Editing a minibinder against a putative bacterial heavy-metal chelation protein

The target was a bacterial protein, or one domain of it, annotated as containing a putative heavy-metal chelation domain.

Target sequence: MSLLEEAREKLRVIIDEAGLHSGEAIDIVSTRDLTAKEAIGRPDRTDFPLLKGKEVMMQATYRDCVGQAFTDQPAQFHGTLEEVLRLTFDTNHNRAVFVATLNAVMRYLGKVQGTDHCKDKEPRLCARQLPEYITQHYGQPKIAFVGYQPAMIEELVKHFKIKVSDLDPDNIGREKLGVLISGPDNTAKNIDWADIVLTTGTVLVNDTLAELERGKPVIFYGVTIAGLAALFSLPRVCFYGR

Starting binder, 75 residues: MEVKYFSFEELKEKLSPEAIKRVKRVLKRVRKKGAAKKFKFALSKHKDPDFYRLFILYEEPNGPPFVIILKVRKR

Predicted starting complex, target first:
Amino acid sequence: MSLLEEAREKLRVIIDEAGLHSGEAIDIVSTRDLTAKEAIGRPDRTDFPLLKGKEVMMQATYRDCVGQAFTDQPAQFHGTLEEVLRLTFDTNHNRAVFVATLNAVMRYLGKVQGTDHCKDKEPRLCARQLPEYITQHYGQPKIAFVGYQPAMIEELVKHFKIKVSDLDPDNIGREKLGVLISGPDNTAKNIDWADIVLTTGTVLVNDTLAELERGKPVIFYGVTIAGLAALFSLPRVCFYGR
Amino acid sequence: MEVKYFSFEELKEKLSPEAIKRVKRVLKRVRKKGAAKKFKFALSKHKDPDFYRLFILYEEPNGPPFVIILKVRKR
């Protein structure tokens, strides 16, 4: 049983306790892939993976509430909440649909906030708060950063020793933002070197959570993790999520 | 809809002796940093049937929670 399968079981309980009717027409989930402008607005950087088409923001809508998840396998979904709950978790698409839906339902129930990505200058503002947050709670840790968030990486490298791993071949082996970006084969090595791990919630969509099972403190960032963080009491940073 | 939490003694009944030794080492490291008086333990099933996914949650007074994730062998 994966973490997402356990999350599905918890969501069924929440749905039942809230009196929602997962198989009825009123409980429709619709997903669409946001344009870069819809997802992040007009940021003051051009190097976000979203702007380069390296990833897509999938947005689920449930009863006028939205939940978002990054994915590399965009596609539309339209169906009942029960049909979402019956998806197999054998593709990145199905995992993204479930995660985005979980975020939307939890938003609707008032159990989470920050399920809509920050926009415009907000990614930079969020990144500038991150070093003080880490210093306050962790002092001066070595950081393993999983994923490529250029605004966060640029601010963190100024204050901490940091190692970054990413899946994008266009980043791997290059020095960017003052740090050499390594490939996924180095993620475990980086985590073993580090005092803390800072990671995107997209590891759940990509089914790569096993890499984090190494006994180091983990902090998730961004909107993708919102519902799972609530379900499992996971630490999450999303200062400007909407 | 809370996560089911285990005490450390309950955890000993579910995990191998090797896994418990590893958990003790992790807790000792966290305590040396002056962190958390109290830990919560949650288990999730792993894809590998011989293992659990262990969540160790803790917080400093007035601070946010922290999570440690481990793959641990069953008893």

The site combined the target's N-terminus and first helix, a helical patch around His137, and the helices, loops and strand between Asp207 and Pro235. Nothing was measured: all structures and outcomes came from a prediction model. Each round edited the template, the best design so far, beginning with the starting binder.

Round 1. In the L57H, K71E variant, binding was predicted to be weaker than in the template. On the binder's second strand, His57 kept leucine's contact with target Ser233 and added a hydrogen bond to its backbone. On the third strand, however, Glu71 put a negative charge beside target Glu213, where lysine had packed. Repulsion may have outweighed the new bond.

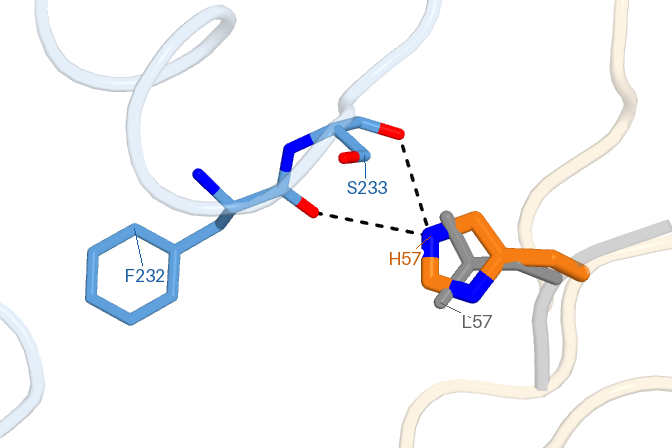
L57H beside target Phe232 and Ser233, with the old side chain gray, the new one orange and target residues blue. Here and below, any dashes link polar atoms that lie close in one sampled model; a bond that most other predictions lack is treated as absent in the text.

Round 2. The predicted verdict on E2R with I69E was strongly destabilizing for binding. The model could not place this variant reliably. Binder Glu2 had only grazed target Lys10, whereas Ile69, on the third strand, had packed against target Leu212 and Glu213. A carboxylate plausibly suited that partly greasy, partly acidic spot poorly.

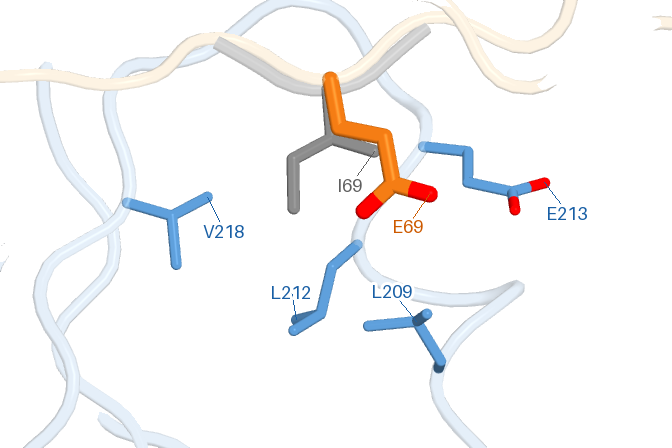
I69E overlaid on the template's pose, with target Leu209, Leu212, Glu213 and Val218.

Round 3. Under R53L and F55V, computed affinity moved sharply downward. On the binder's second strand, Leu53 still touched target Glu213 but lacked arginine's salt bridge to it and contact with Leu209. The smaller Val55 no longer reached target Leu3. Binder Lys47 also lost its salt bridge to target Asp207, so both charge pairing and hydrophobic packing suffered.

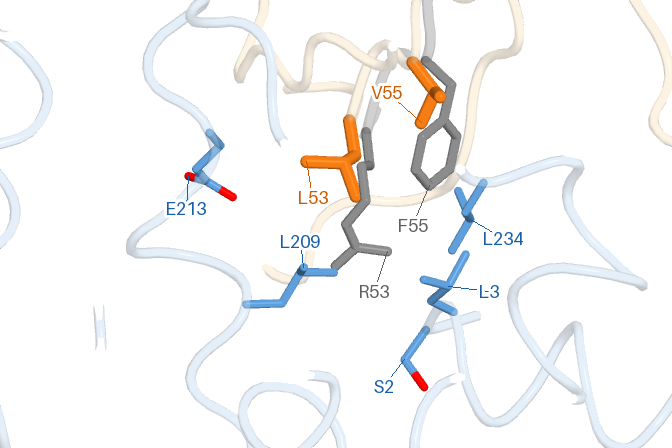
R53L and F55V near target Leu3, Leu209, Glu213 and Leu234.

Round 4. Binding under S44L and K45S was predicted to improve. On the binder's first strand, Leu44 traded serine's hydrogen bond to target Glu6 for packing against Glu6 and Phe232. In the adjoining loop, Ser45 kept lysine's contact with target Met1 and hydrogen-bonded to Glu6. The pair seemingly added nonpolar contact while retaining a partner for that acid. This variant became the template.

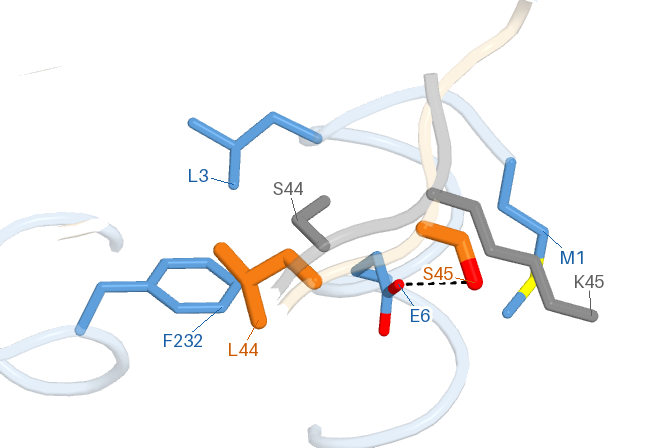
S44L and K45S with target Met1, Leu3, Glu6 and Phe232.

Round 5. The R22Q, F66T, I68V variant probably bound more strongly, according to the model. In the binder's second helix, Gln22 gave up arginine's faint contact with target Glu213 and Arg214. On the third strand, Thr66 still met target Pro217, and Val68 still met Gly215 and Pro217. Elsewhere, binder Leu44 shifted from target Phe232 to Leu3, and binder Ser45 bonded to the backbone of target Met1 and Ser2. The contacts did not single out a responsible edit. All three were carried into the new template.

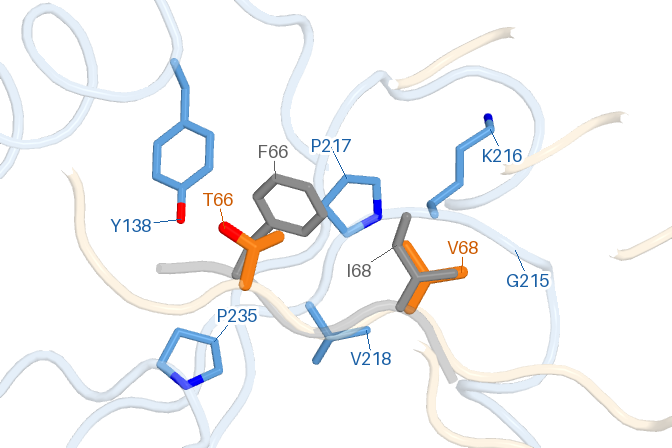
F66T and I68V near target Tyr138, Gly215, Pro217 and Val218.

Round 6. For F55H with P64N, the predicted binding outlook was strongly negative. Binder Phe55 had nestled against target Leu3, Leu209 and Leu234, while the more polar histidine only brushed Phe232 and Leu234. Loop residue Asn64 hydrogen-bonded to target Tyr133, His137 and Tyr138, where proline had packed against the first two. Those bonds apparently could not offset the loss of hydrophobic contact or loop rigidity.

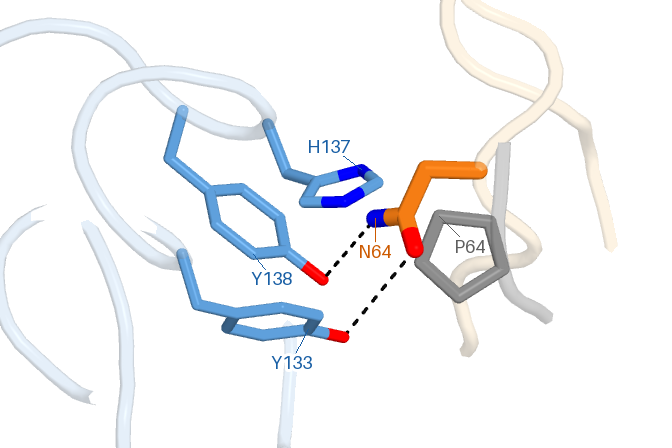
P64N with target Tyr133, His137 and Tyr138.

Round 7. In the T66L, V68I variant, the modelled association was weaker than in the template. Binder Leu66 met target Tyr138 instead of Pro217, and Ile68 added target Lys216 to valine's contacts. Binder Leu44 lost target Leu3, and Ser45 lost its bonds to the target's first two residues. Extra bulk on the third strand may have shifted the binder's seating.

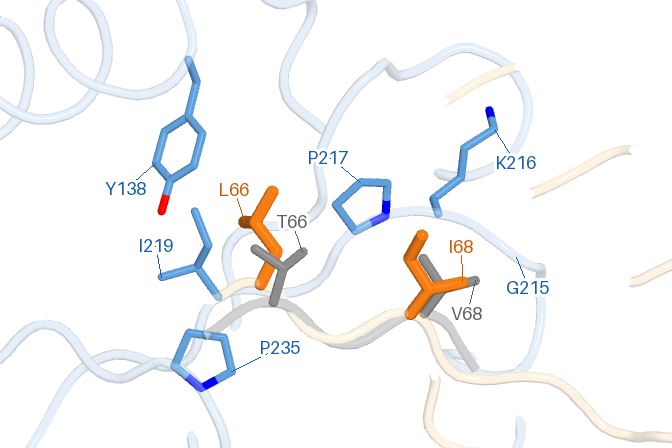
T66L and V68I near target Tyr138, Gly215, Lys216 and Pro217.

Round 8. Together, V3S, F55Y and V67R were computed to be severely destabilizing for binding. No dependable binding arrangement emerged. Binder Val3 had been peripheral, but Val67 had packed against target Val218, Leu234 and Pro235, with a backbone hydrogen bond to Val218. A charge there, and a hydroxyl at binder position 55, plausibly clashed with these nonpolar surroundings.

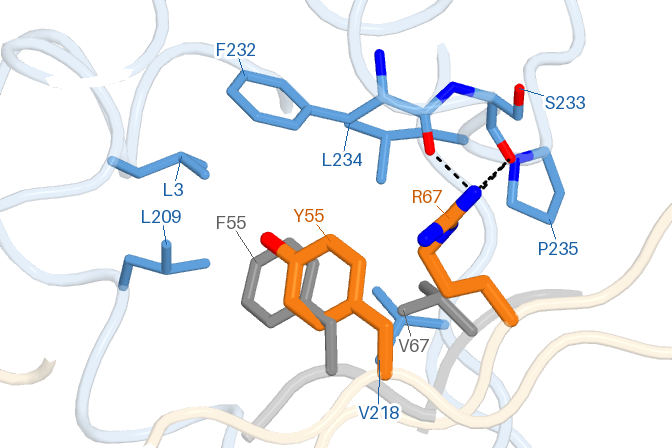
F55Y and V67R with target Leu3, Leu209, Val218, Leu234 and Pro235.

Round 9. Under F55R, L70M and K71F, predicted affinity dropped steeply. The binder's placement was again uncertain. Its Leu70 had rested on target Gly215 and its Lys71 on Glu213. The edits removed a positive charge beside that acid and introduced one where Phe55 had met three target leucines, both likely mismatches.

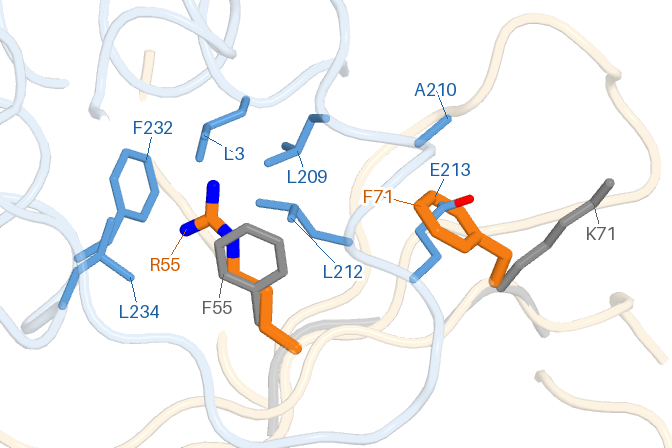
F55R and K71F overlaid on the template's pose, with target Leu3, Leu209, Glu213 and Leu234.

Round 10. Binding under S45V and F55V was expected to be impaired. Binder Val45 kept the backbone bond and packing with target Met1, but had no hydroxyl to bond to the Met1 and Ser2 backbone. Val55 again made no lasting contact, suggesting that hydrophobicity without reach was insufficient there.

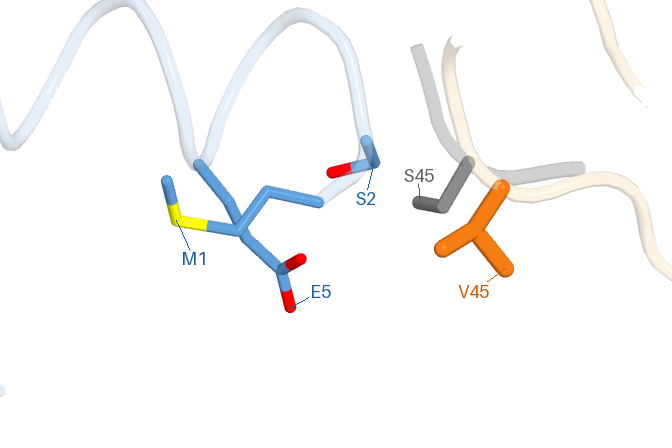
S45V beside target Met1, Ser2 and Glu5.

Round 11. The L44S, S45K, P64M variant was predicted to bind far less strongly. Binder Ser44 exchanged leucine's packing on target Leu3 and Glu6 for a hydrogen bond to Glu6, and Lys45 kept only the packing on target Met1. Met64 touched target Tyr133 and His137 as proline had. Undoing round 4 probably contributed, and a more flexible loop may have too.

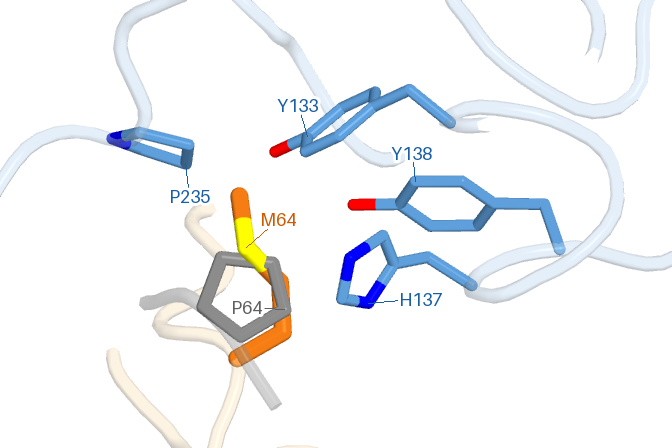
P64M with target Tyr133, His137, Tyr138 and Pro235.

Round 12. With S45N and R53V, the computed binding outlook was negative. Binder Asn45 lost serine's hydrogen bonds and only skimmed target Ser2, so polarity alone seemed insufficient. Val53 touched target Glu213 but, like leucine earlier, could not replace arginine's salt bridge.

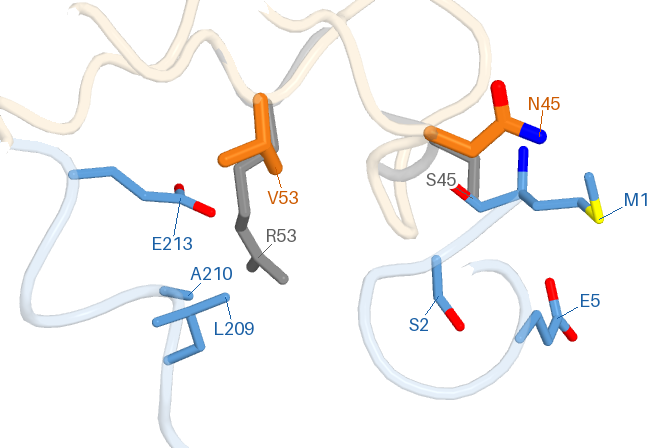
S45N and R53V with target Met1, Ser2, Leu209 and Glu213.

Round 13. In the M1L, V68I variant, predicted binding was about as strong as in the template, which was retained. The binder's Met1 had packed on target Lys10, whereas leucine only grazed Lys10 and Val13. Binder Ile68 again added target Lys216. Unless the edits cancelled, both were tolerated, making T66L the likelier cause of the decline in round 7.

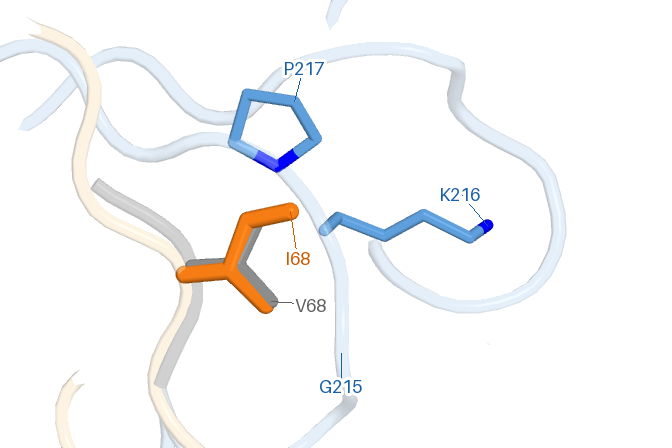
V68I with target Gly215, Lys216 and Pro217.

Round 14. The model judged L44S with V68I destabilizing for binding. Binder Ser44 made only glancing contact with target Met1, Leu3 and Glu6, while Ile68 kept valine's contacts. Because V68I had seemed harmless in round 13, the loss of leucine's packing was the more probable cause.

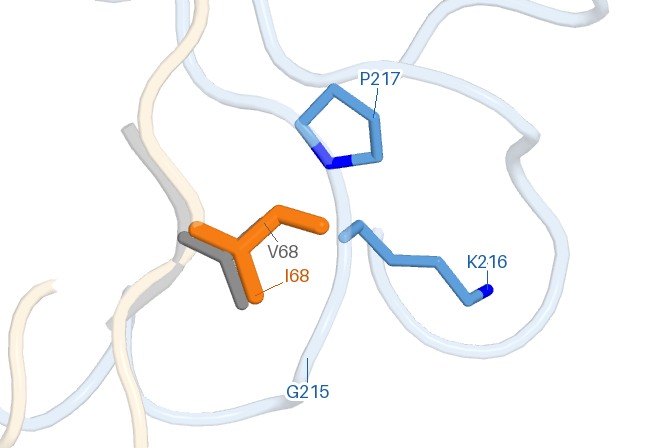
V68I alongside target Gly215, Lys216 and Pro217.

Round 15. Under S45I and L70F, modelled affinity fell sharply. Binder Ile45, like valine, held on to target Met1 but lacked serine's side-chain hydrogen bonds. Phe70 rested on target Gly215 as leucine had. The missing hydroxyl may have mattered, though the contacts did not explain so large a fall.

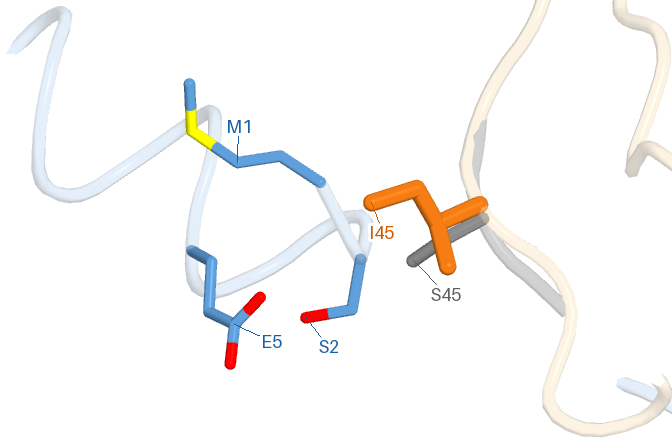
S45I beside target Met1, Ser2 and Glu5.

Round 16. Binding under S45G and K47M was predicted to be badly impaired. Binder Gly45 replaced serine's hold on target Met1 and Ser2 with a backbone hydrogen bond to Glu6. Met47 packed on target Met1 but gave up lysine's salt bridge to Asp207. Binder His46 also lost its bond to target Glu213, so this loop seemed to have shed its main polar anchors.

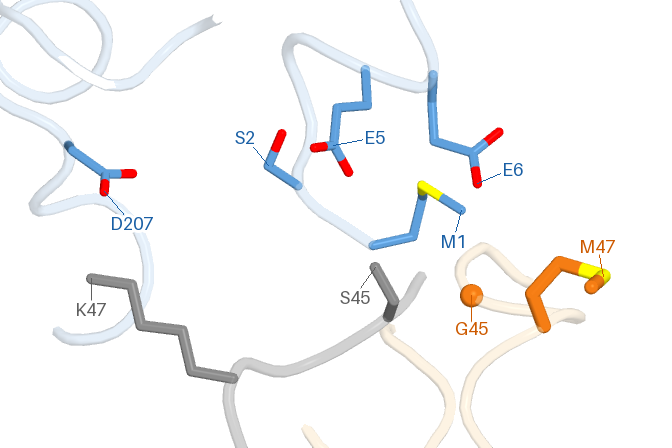
S45G and K47M with target Met1, Ser2, Glu6 and Asp207.

The best design came from round 5 and carried R22Q, S44L, K45S, F66T and I68V. It was predicted to bind better than the start, with a confidently modelled interface.

Final sequence: MEVKYFSFEELKEKLSPEAIKQVKRVLKRVRKKGAAKKFKFALLSHKDPDFYRLFILYEEPNGPPTVVILKVRKR

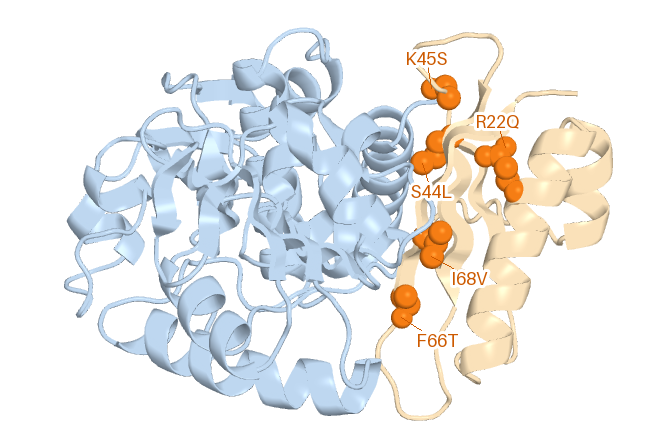
The final complex, with the target pale blue, the binder pale orange and side chains that differ from the start as orange spheres.

Since edits always came in groups, preferences at single positions remained inferences. The predictions favored a hydrophobic center: binder Phe55 against target Leu3, Leu209 and Leu234, with nonpolar Val67 and Ile69 on a strand whose backbone bonded to target Arg214, Gly215 and Val218. At the target's N-terminus, they favored leucine at binder position 44 for packing and a small hydroxyl-bearing serine at 45 for hydrogen bonding.

They also favored positive partners for the target's acids, with binder Lys47 at Asp207 and binder Arg53 and Lys71 at Glu213. Elsewhere on the binder, proline suited position 64, compact threonine suited 66, and either valine or isoleucine suited 68. The models argued against acids near target Glu213, charges in the hydrophobic center, smaller or more polar replacements for binder Phe55, and giving up either salt bridge.